# Side-chain substitutions in a minibinder for a hemerythrin domain

A histidine stands out among the glutamates and hydrophobic residues of one helical face of a hemerythrin domain-containing protein from Bacillota. That face was the target of a 94-residue minibinder. All structures and binding effects described here were predicted computationally, not measured at the bench.

Target sequence: MDVLQEIKKEHDEFRTLIKKIEDAKGSQKKELFEELYAKLIGHHESEEHVLFTDVKRKSDEKGKDVVMEMIEEHSLAAYQFSVIQKTAIDNETWDAKFSVLKEVLTHHMDEEESELFKQAKKVLDKEE

Starting binder sequence: DDDDEDERRRLIRPLRRLRFALLFAISARGGSADEEGAARARKFIDENPDRARELEEAIDRGRLTPESIEGLSQDELAAAVQLATDRIAELEAQ

Modelled complex:
Amino acid sequence: MDVLQEIKKEHDEFRTLIKKIEDAKGSQKKELFEELYAKLIGHHESEEHVLFTDVKRKSDEKGKDVVMEMIEEHSLAAYQFSVIQKTAIDNETWDAKFSVLKEVLTHHMDEEESELFKQAKKVLDKEE
Amino acid sequence: DDDDEDERRRLIRPLRRLRFALLFAISARGGSADEEGAARARKFIDENPDRARELEEAIDRGRLTPESIEGLSQDELAAAVQLATDRIAELEAQ
Repeated sequence: MDVLQEIKKEHDEFRTLIKKIEDAKGSQKKELFEELYAKLIGHHESEEHVLFTDVKRKSDEKGKDVVMEMIEEHSLAAYQFSVIQKTAIDNETWDAKFSVLKEVLTHHMDEEESELFKQAKKVLDKEE
Repeated sequence: DDDDEDERRRLIRPLRRLRFALLFAISARGGSADEEGAARARKFIDENPDRARELEEAIDRGRLTPESIEGLSQDELAAAVQLATDRIAELEAQ
């Protein structure tokens, strides 16, 4: 299923970018963070409007619950992005706030790749 | 089997939601969820066994409300994250 492979590829890019942000300093760290934000917003919007809608519509109660959990986690990430965006890059709490975003994103991507992909394969068993 | 996995997910789901709520509370106070934060949490748990047991009981019984989370110290928040993480890992290993 090509759409799931594309999502996984984008997730691996996000994992790499998160690590680059952790290692970077100053203006480079801020630029990398803005790159992550821009890419991830588009990624989440695409998932919600296309993949999650189809999986939710075609799934039983368990699959619907998985989709709703994924949407909630998108909202949690968005909240933490907004907190970090309001924090000056040289503020001593910036890295700590980013570590919490990393936790949310890492958990979300892991769960999506395991539980949501499993549901998508079950209900979208033809080529899409 | 599928029934056991479904029950495990039903037990884990509220713990994950709580863990995220605790992480956001840590973030609001400038704390972190990194390895140093985890080490600090384990130290607090070891040094404060009665308080750690109270937190663990509150986590297991679903008694950590937004108001009670707001009243926790930074060390207590970190400990609660670690205790919730441990409980999730225990359930996943079953």

The binder presented mainly its first helix. Its Phe20 and Phe24 lay against a patch including target Leu76, Val100, Val104 and His107, while its arginines at positions 9, 13, 16 and 19 paired with nearby acidic residues. Each variant was made from, and compared with, the best design so far, called the baseline.

## Variant 1: V81T

V81T was predicted to be strongly beneficial and became the baseline. Neither valine nor the similarly shaped, more polar threonine made steady target contact from helix 5. Elsewhere, binder Arg17, Phe20 and Leu23 gained packing against target Glu72, Glu103 and Val100, respectively, while salt bridges to target Asp65 and Glu111 disappeared. The benefit was presumably indirect.

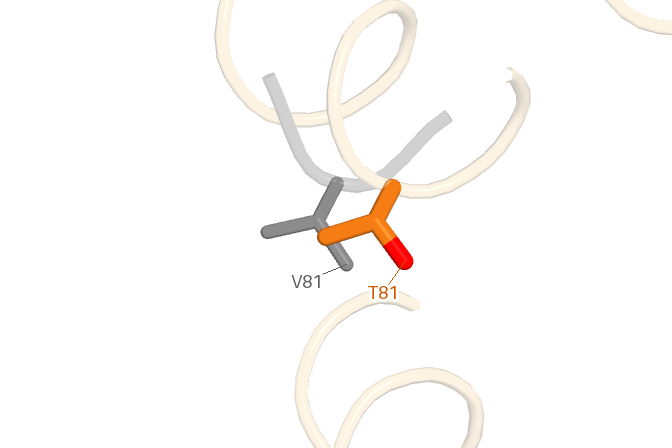
V81T, with the old side chain gray and the new one orange; target residues, blue in these close-ups, are too distant to appear. In every panel, a dashed line is a polar contact in that particular model; the description keeps to bonds found in a majority of the models.

## Variant 2: R13K

R13K in helix 1 gave a much poorer predicted binder. Arginine had packed against target Glu69 and formed a salt bridge with it, whereas lysine only grazed Asp65 and Glu69. Keeping the positive charge did not preserve the pairing in this background.

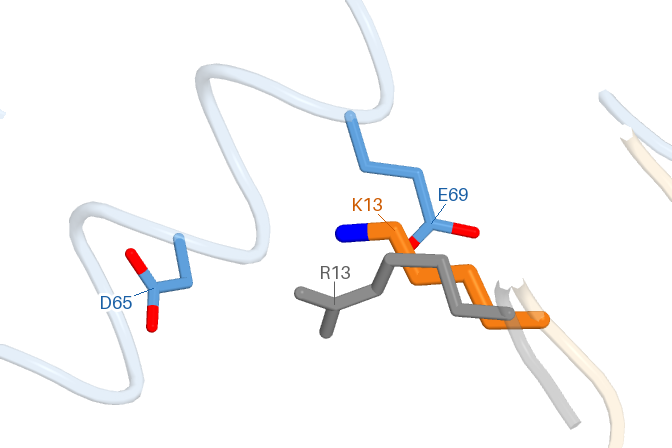
R13K beside target Asp65 and Glu69.

## Variant 3: R9K

R9K, one helical turn earlier, was predicted to be highly deleterious. Arginine had rested against target Glu115 in a salt bridge. The variant could not be docked reliably, so whether lysine's shorter reach mattered remained uncertain.

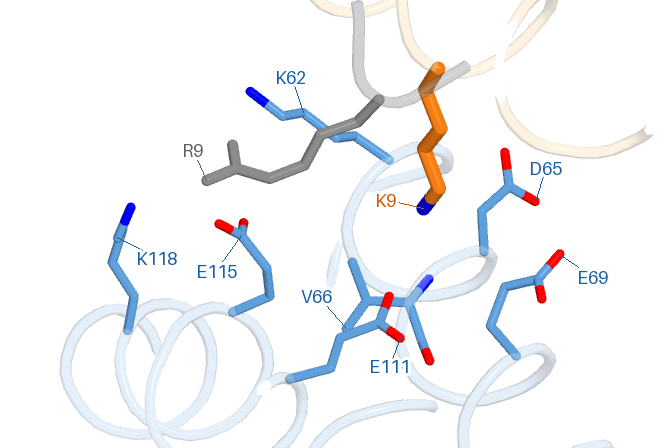
R9K with nearby target residues, including Lys62, Glu69 and Glu115.

## Variant 4: R17S

With R17S, the design was a far poorer predicted binder. Arg17 in helix 1 had supplied both packing and a salt bridge to target Glu72. No dependable complex emerged for serine, which probably lacked the length and charge to serve that glutamate.

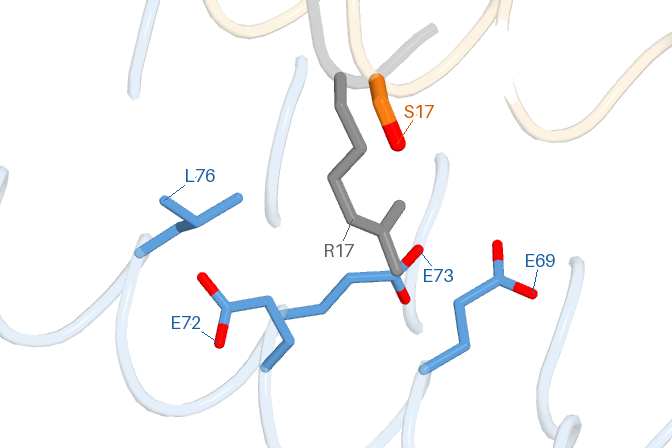
R17S near target Glu69, Glu72, Glu73 and Leu76.

## Variant 5: R19K

The helix 1 substitution R19K was predicted to be strongly deleterious. Lysine kept arginine's salt bridge with target Glu103 and added packing there, so local contacts did not explain the result. Elsewhere, binder Phe20 lost its packing on Glu103 and Arg17 its packing on target Glu72, although other salt bridges formed.

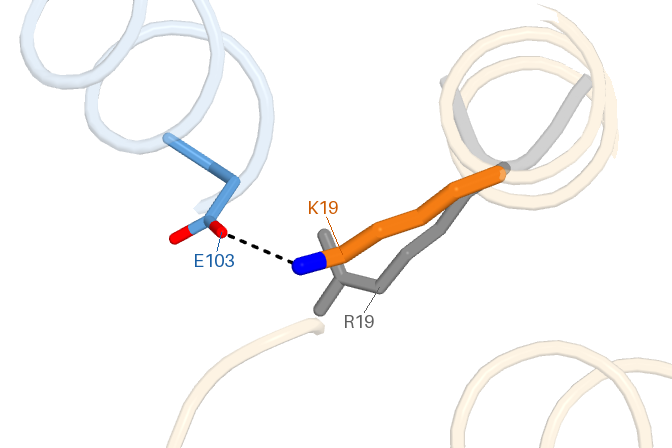
R19K beside target Glu103.

## Variant 6: F20L

F20L made a much poorer predicted binder. From the middle of helix 1, the phenylalanine had spanned target Leu76, Glu103, Val104 and His107. The variant's placement was uncertain, but a smaller, branched side chain plausibly could not cover the same surface as a flat ring.

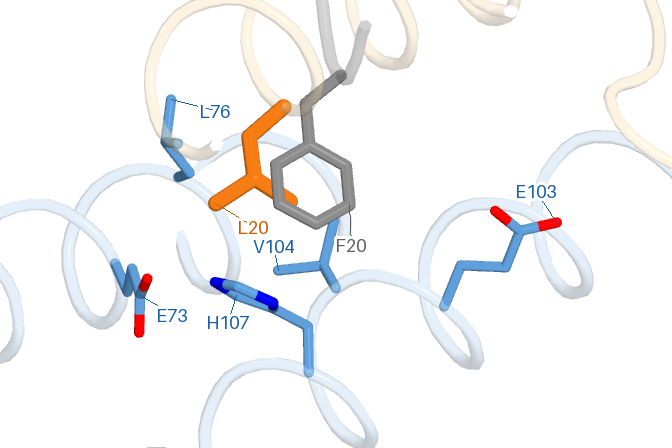
F20L among target Leu76, Glu103, Val104 and His107.

## Variant 7: R16F

R16F was predicted to be severely deleterious. Phenylalanine packed on target His107 from helix 1, as arginine had, but binder Arg17, Phe20 and Ser27 each lost some packing. A rigid hydrophobic ring may have suited this glutamate-rich neighborhood poorly.

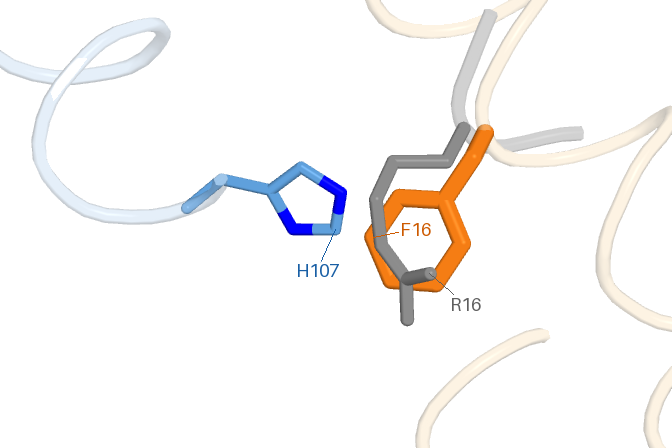
R16F beside target His107.

## Variant 8: S27L

S27L, late in helix 1, yielded a far poorer predicted binder. The small serine had fitted against target Lys97 and Val100. Leucine may have been too bulky for that close approach, although no trustworthy arrangement was obtained to confirm this.

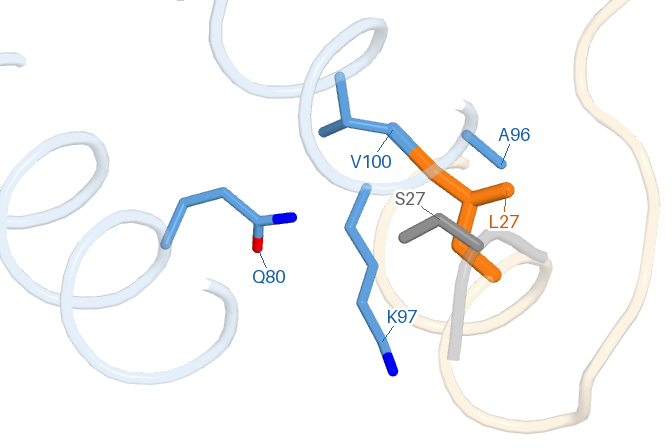
S27L near target Gln80, Ala96, Lys97 and Val100.

## Variant 9: S32G

S32G, in the loop after helix 1, was predicted to be beneficial and joined V81T in the baseline. Serine had made no steady contact, while glycine brushed target Ala96, Ser99 and Val100. Removing the side chain may have let the loop settle closer. Binder Arg16 also gained packing and a salt bridge with target Glu111, though some packing was lost elsewhere.

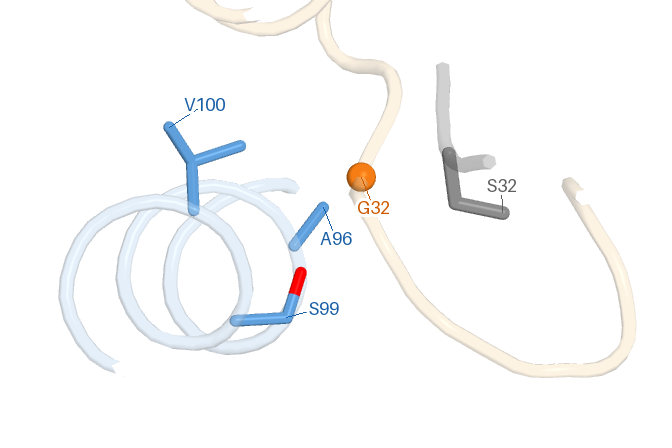
S32G near target Ala96, Ser99 and Val100.

## Variant 10: R13K

On the new baseline, R13K was predicted to be neutral and was not retained. This time lysine preserved arginine's packing and salt bridge with target Glu69 and also paired with Asp65. The contrast with variant 2 suggested that lysine could serve here when the surrounding structure let it reach the carboxylates.

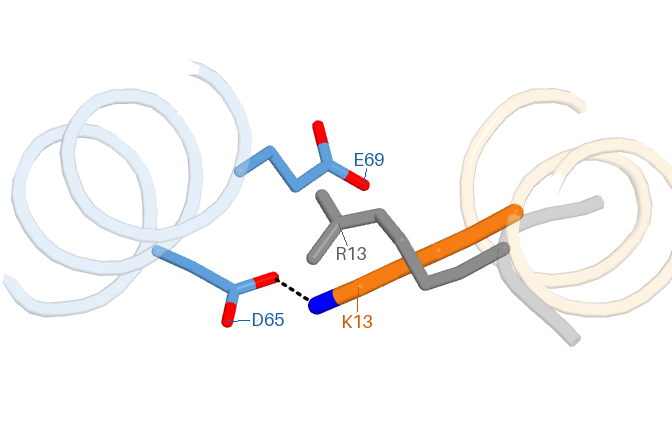
R13K in the Gly32 background, beside target Asp65 and Glu69.

## Variant 11: R13K+F20L

R13K+F20L was a much poorer predicted binder. Lys13 formed salt bridges with target Glu69 and Glu115. Leu20 kept phenylalanine's contacts with target Val104 and His107 but missed Leu76, and binder Phe24 lost target Val100. Since R13K alone had been neutral on this baseline, loss of the ring was the likelier cause.

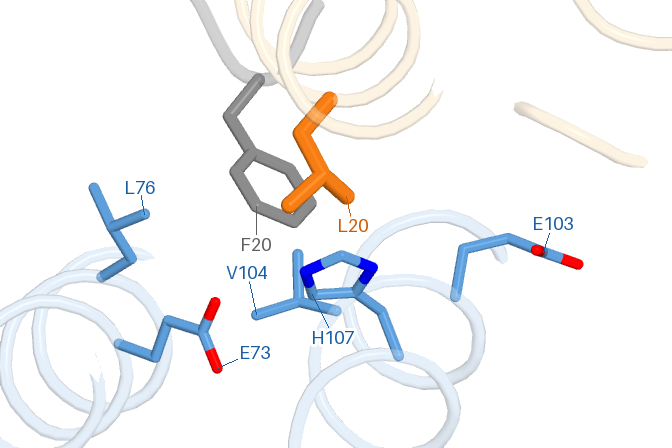
F20L among target Leu76, Val104 and His107.

## Variant 12: R9L+F20Y

R9L+F20Y was predicted to be neutral, leaving the baseline unchanged. Leu9 packed on target Glu115, whereas arginine in this baseline had touched Lys62. Tyr20 preserved the ring's packing on target Leu76, Val104 and His107 and added hydrogen bonds to Glu73 and Glu111. Binder Arg19, however, lost its salt bridge with target Glu103. Gains and losses may have cancelled, but the two substitutions could not be judged separately.

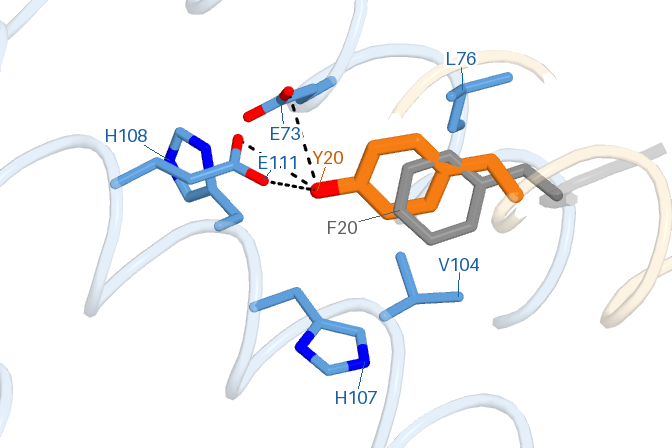
F20Y among target Glu73, Leu76, Val104, His107 and Glu111.

## Variant 13: R17H

R17H was predicted to be deleterious. Arginine's salt bridge with target Glu72 gave way to a marginal contact with Glu69. Histidine is shorter and mostly uncharged at neutral pH, so this result, like that of R17S, suggested a need for a long, positive side chain.

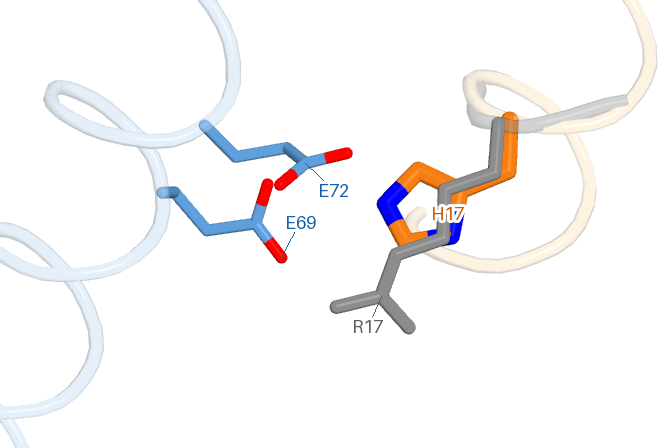
R17H near target Glu69 and Glu72.

## Variant 14: E5K+D34Y

E5K+D34Y produced a far poorer predicted binder. Glu5, early in helix 1, had sat near the like charge of target Glu115, and Asp34 in the loop had skimmed target Ser99. Neither replacement made steady contact, and binder Arg16 lost its hold on target Glu111. Removing an apparent repulsion did not rescue the pair, and neither substitution could be singled out.

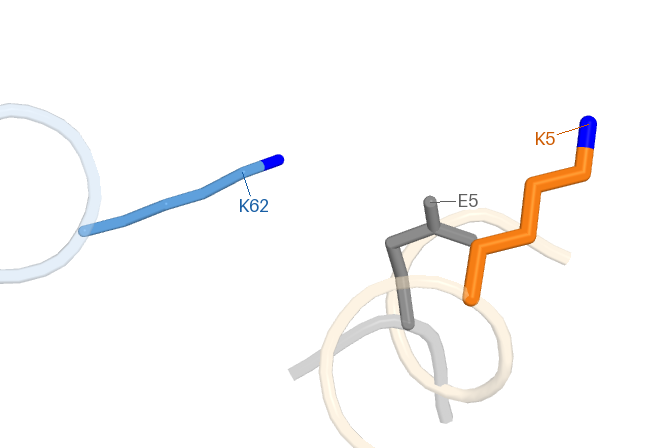
E5K near target Lys62.

## Variant 15: R16N+Q74M

R16N+Q74M gave a better predicted binder, and both substitutions entered the baseline. Asn16 kept the packing on target His107 while giving up arginine's salt bridges with Glu69 and Glu111, and binder Phe20 regained packing on target Glu103. Position 74, in helix 5, made no steady target contact as either residue. Those salt bridges thus appeared dispensable, although either substitution could have supplied the gain.

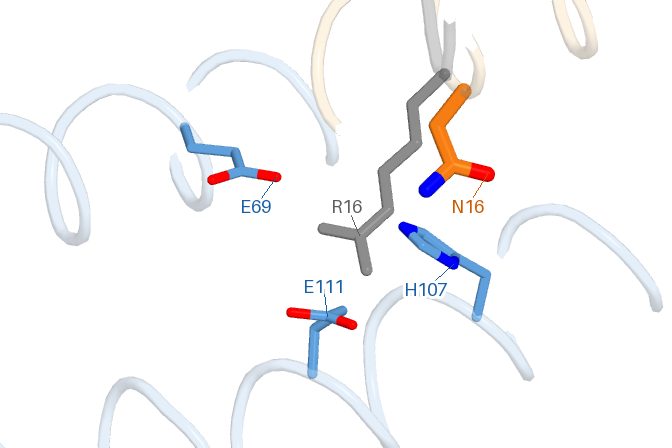
R16N near target Glu69, His107 and Glu111.

## Variant 16: N16L+G30H

N16L+G30H was predicted to be highly deleterious. Asn16 had rested on target His107, and Gly30 in the loop had lightly touched target Thr93 and Ala96. The variant found no convincing binding mode. Either a hydrophobic residue at 16 or added bulk at 30 could have been responsible.

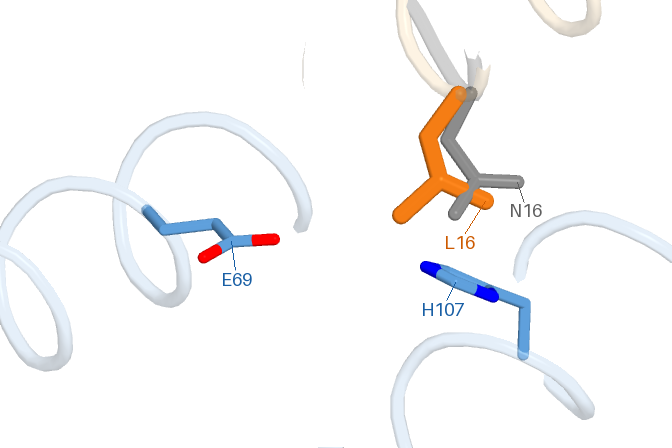
N16L near target Glu69 and His107, with the variant superimposed on the earlier design's pose.

## Variant 17: F20V

F20V resulted in a much poorer predicted binder. Valine reached only target Leu76, abandoning phenylalanine's contacts with Glu103, Val104 and His107, and binder Phe24 also lost target Val104. As with leucine, a smaller aliphatic side chain seemed unable to fill the patch.

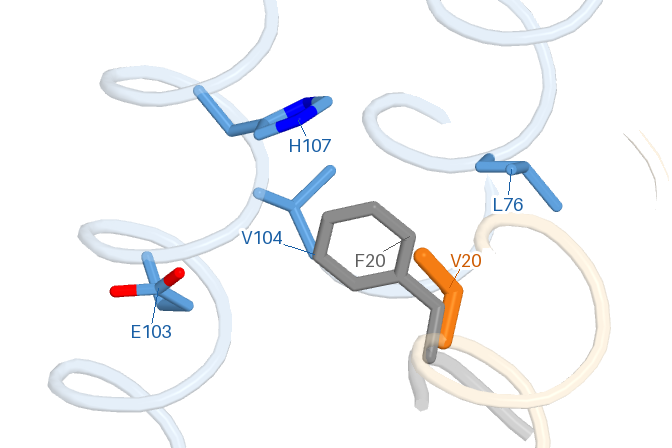
F20V among target Leu76, Glu103, Val104 and His107.

## Variant 18: R9I+G32N

The combination R9I+G32N was predicted to be strongly deleterious. Arg9 had formed a salt bridge with target Glu69, and Gly32 had lain just against target Ala96, Ser99 and Val100. Lost charge or a crowded loop could have contributed, but the modelled complex was too uncertain to tell.

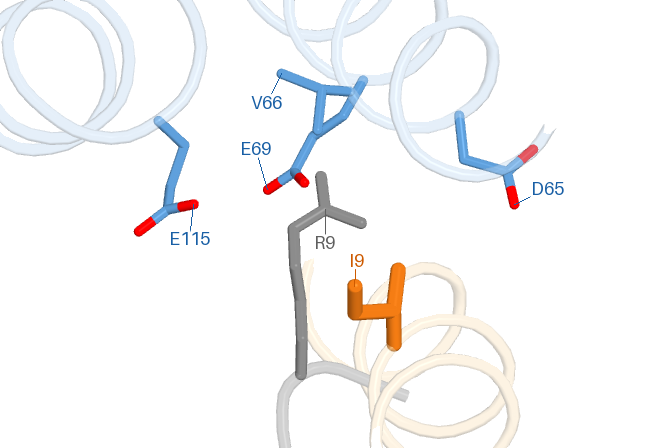
R9I near target Asp65, Val66, Glu69 and Glu115.

## Variant 19: G32F

G32F was a far poorer predicted binder. The ring packed on target Asp95 and Ala96, replacing glycine's light contacts, while distant binder Glu5 lost its salt bridge with target Lys118. The new packing may not have repaid the loss of glycine's compactness and backbone freedom.

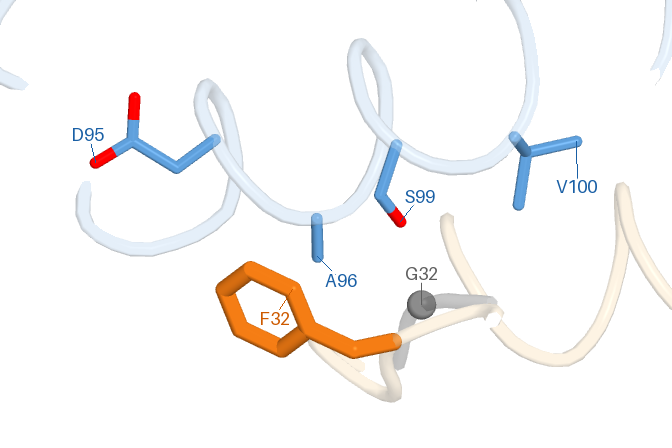
G32F near target Asp95, Ala96, Ser99 and Val100.

## What the target favored

The best design was variant 15, which carried R16N+S32G+Q74M+V81T. It was a far better predicted binder than the starting design, with a confidently modelled interface.

Final binder sequence: DDDDEDERRRLIRPLNRLRFALLFAISARGGGADEEGAARARKFIDENPDRARELEEAIDRGRLTPESIEGLSMDELAAATQLATDRIAELEAQ

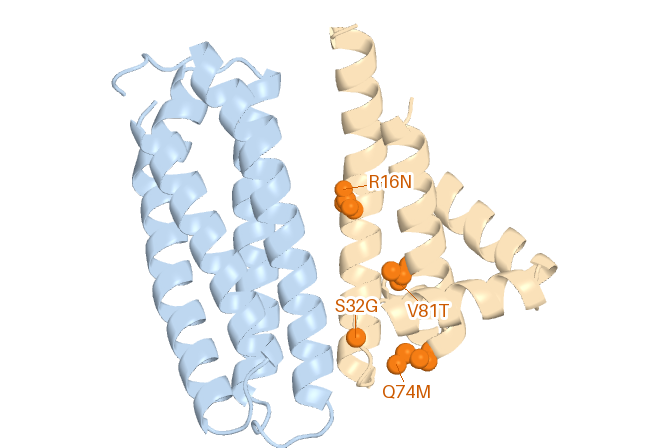
The final complex, with the target pale blue, the binder pale orange and the side chains changed from the start as orange spheres.

The predictions favored an aromatic center on helix 1. Binder Phe20 covered target Leu76, Glu103, Val104 and His107, and tyrosine was tolerated there alongside R9L. Binder Phe24, never substituted, covered target Leu76, Tyr79, Gln80, Val100 and Val104.

Around that center, they favored arginine at binder positions 9, 17 and 19, facing target Glu69, Glu72 and Glu103, respectively. Position 13 accepted lysine in one background only. Binder Glu5 and Asp6 complemented target Lys118 and Lys62, while a polar residue at 16, asparagine in the best design, rested on target His107.

Near target Val100, small residues were favored: Ser27, which hydrogen bonded to target Gln80, and Gly32, next to the backbone hydrogen bond from binder Ala33 to target Ser99. Threonine was preferred to valine at binder position 81, away from the interface. The predictions argued against smaller aliphatic residues at 20, short side chains at 17, bulk at 27 or 32, phenylalanine at 16, and treating lysine as an automatic replacement for arginine.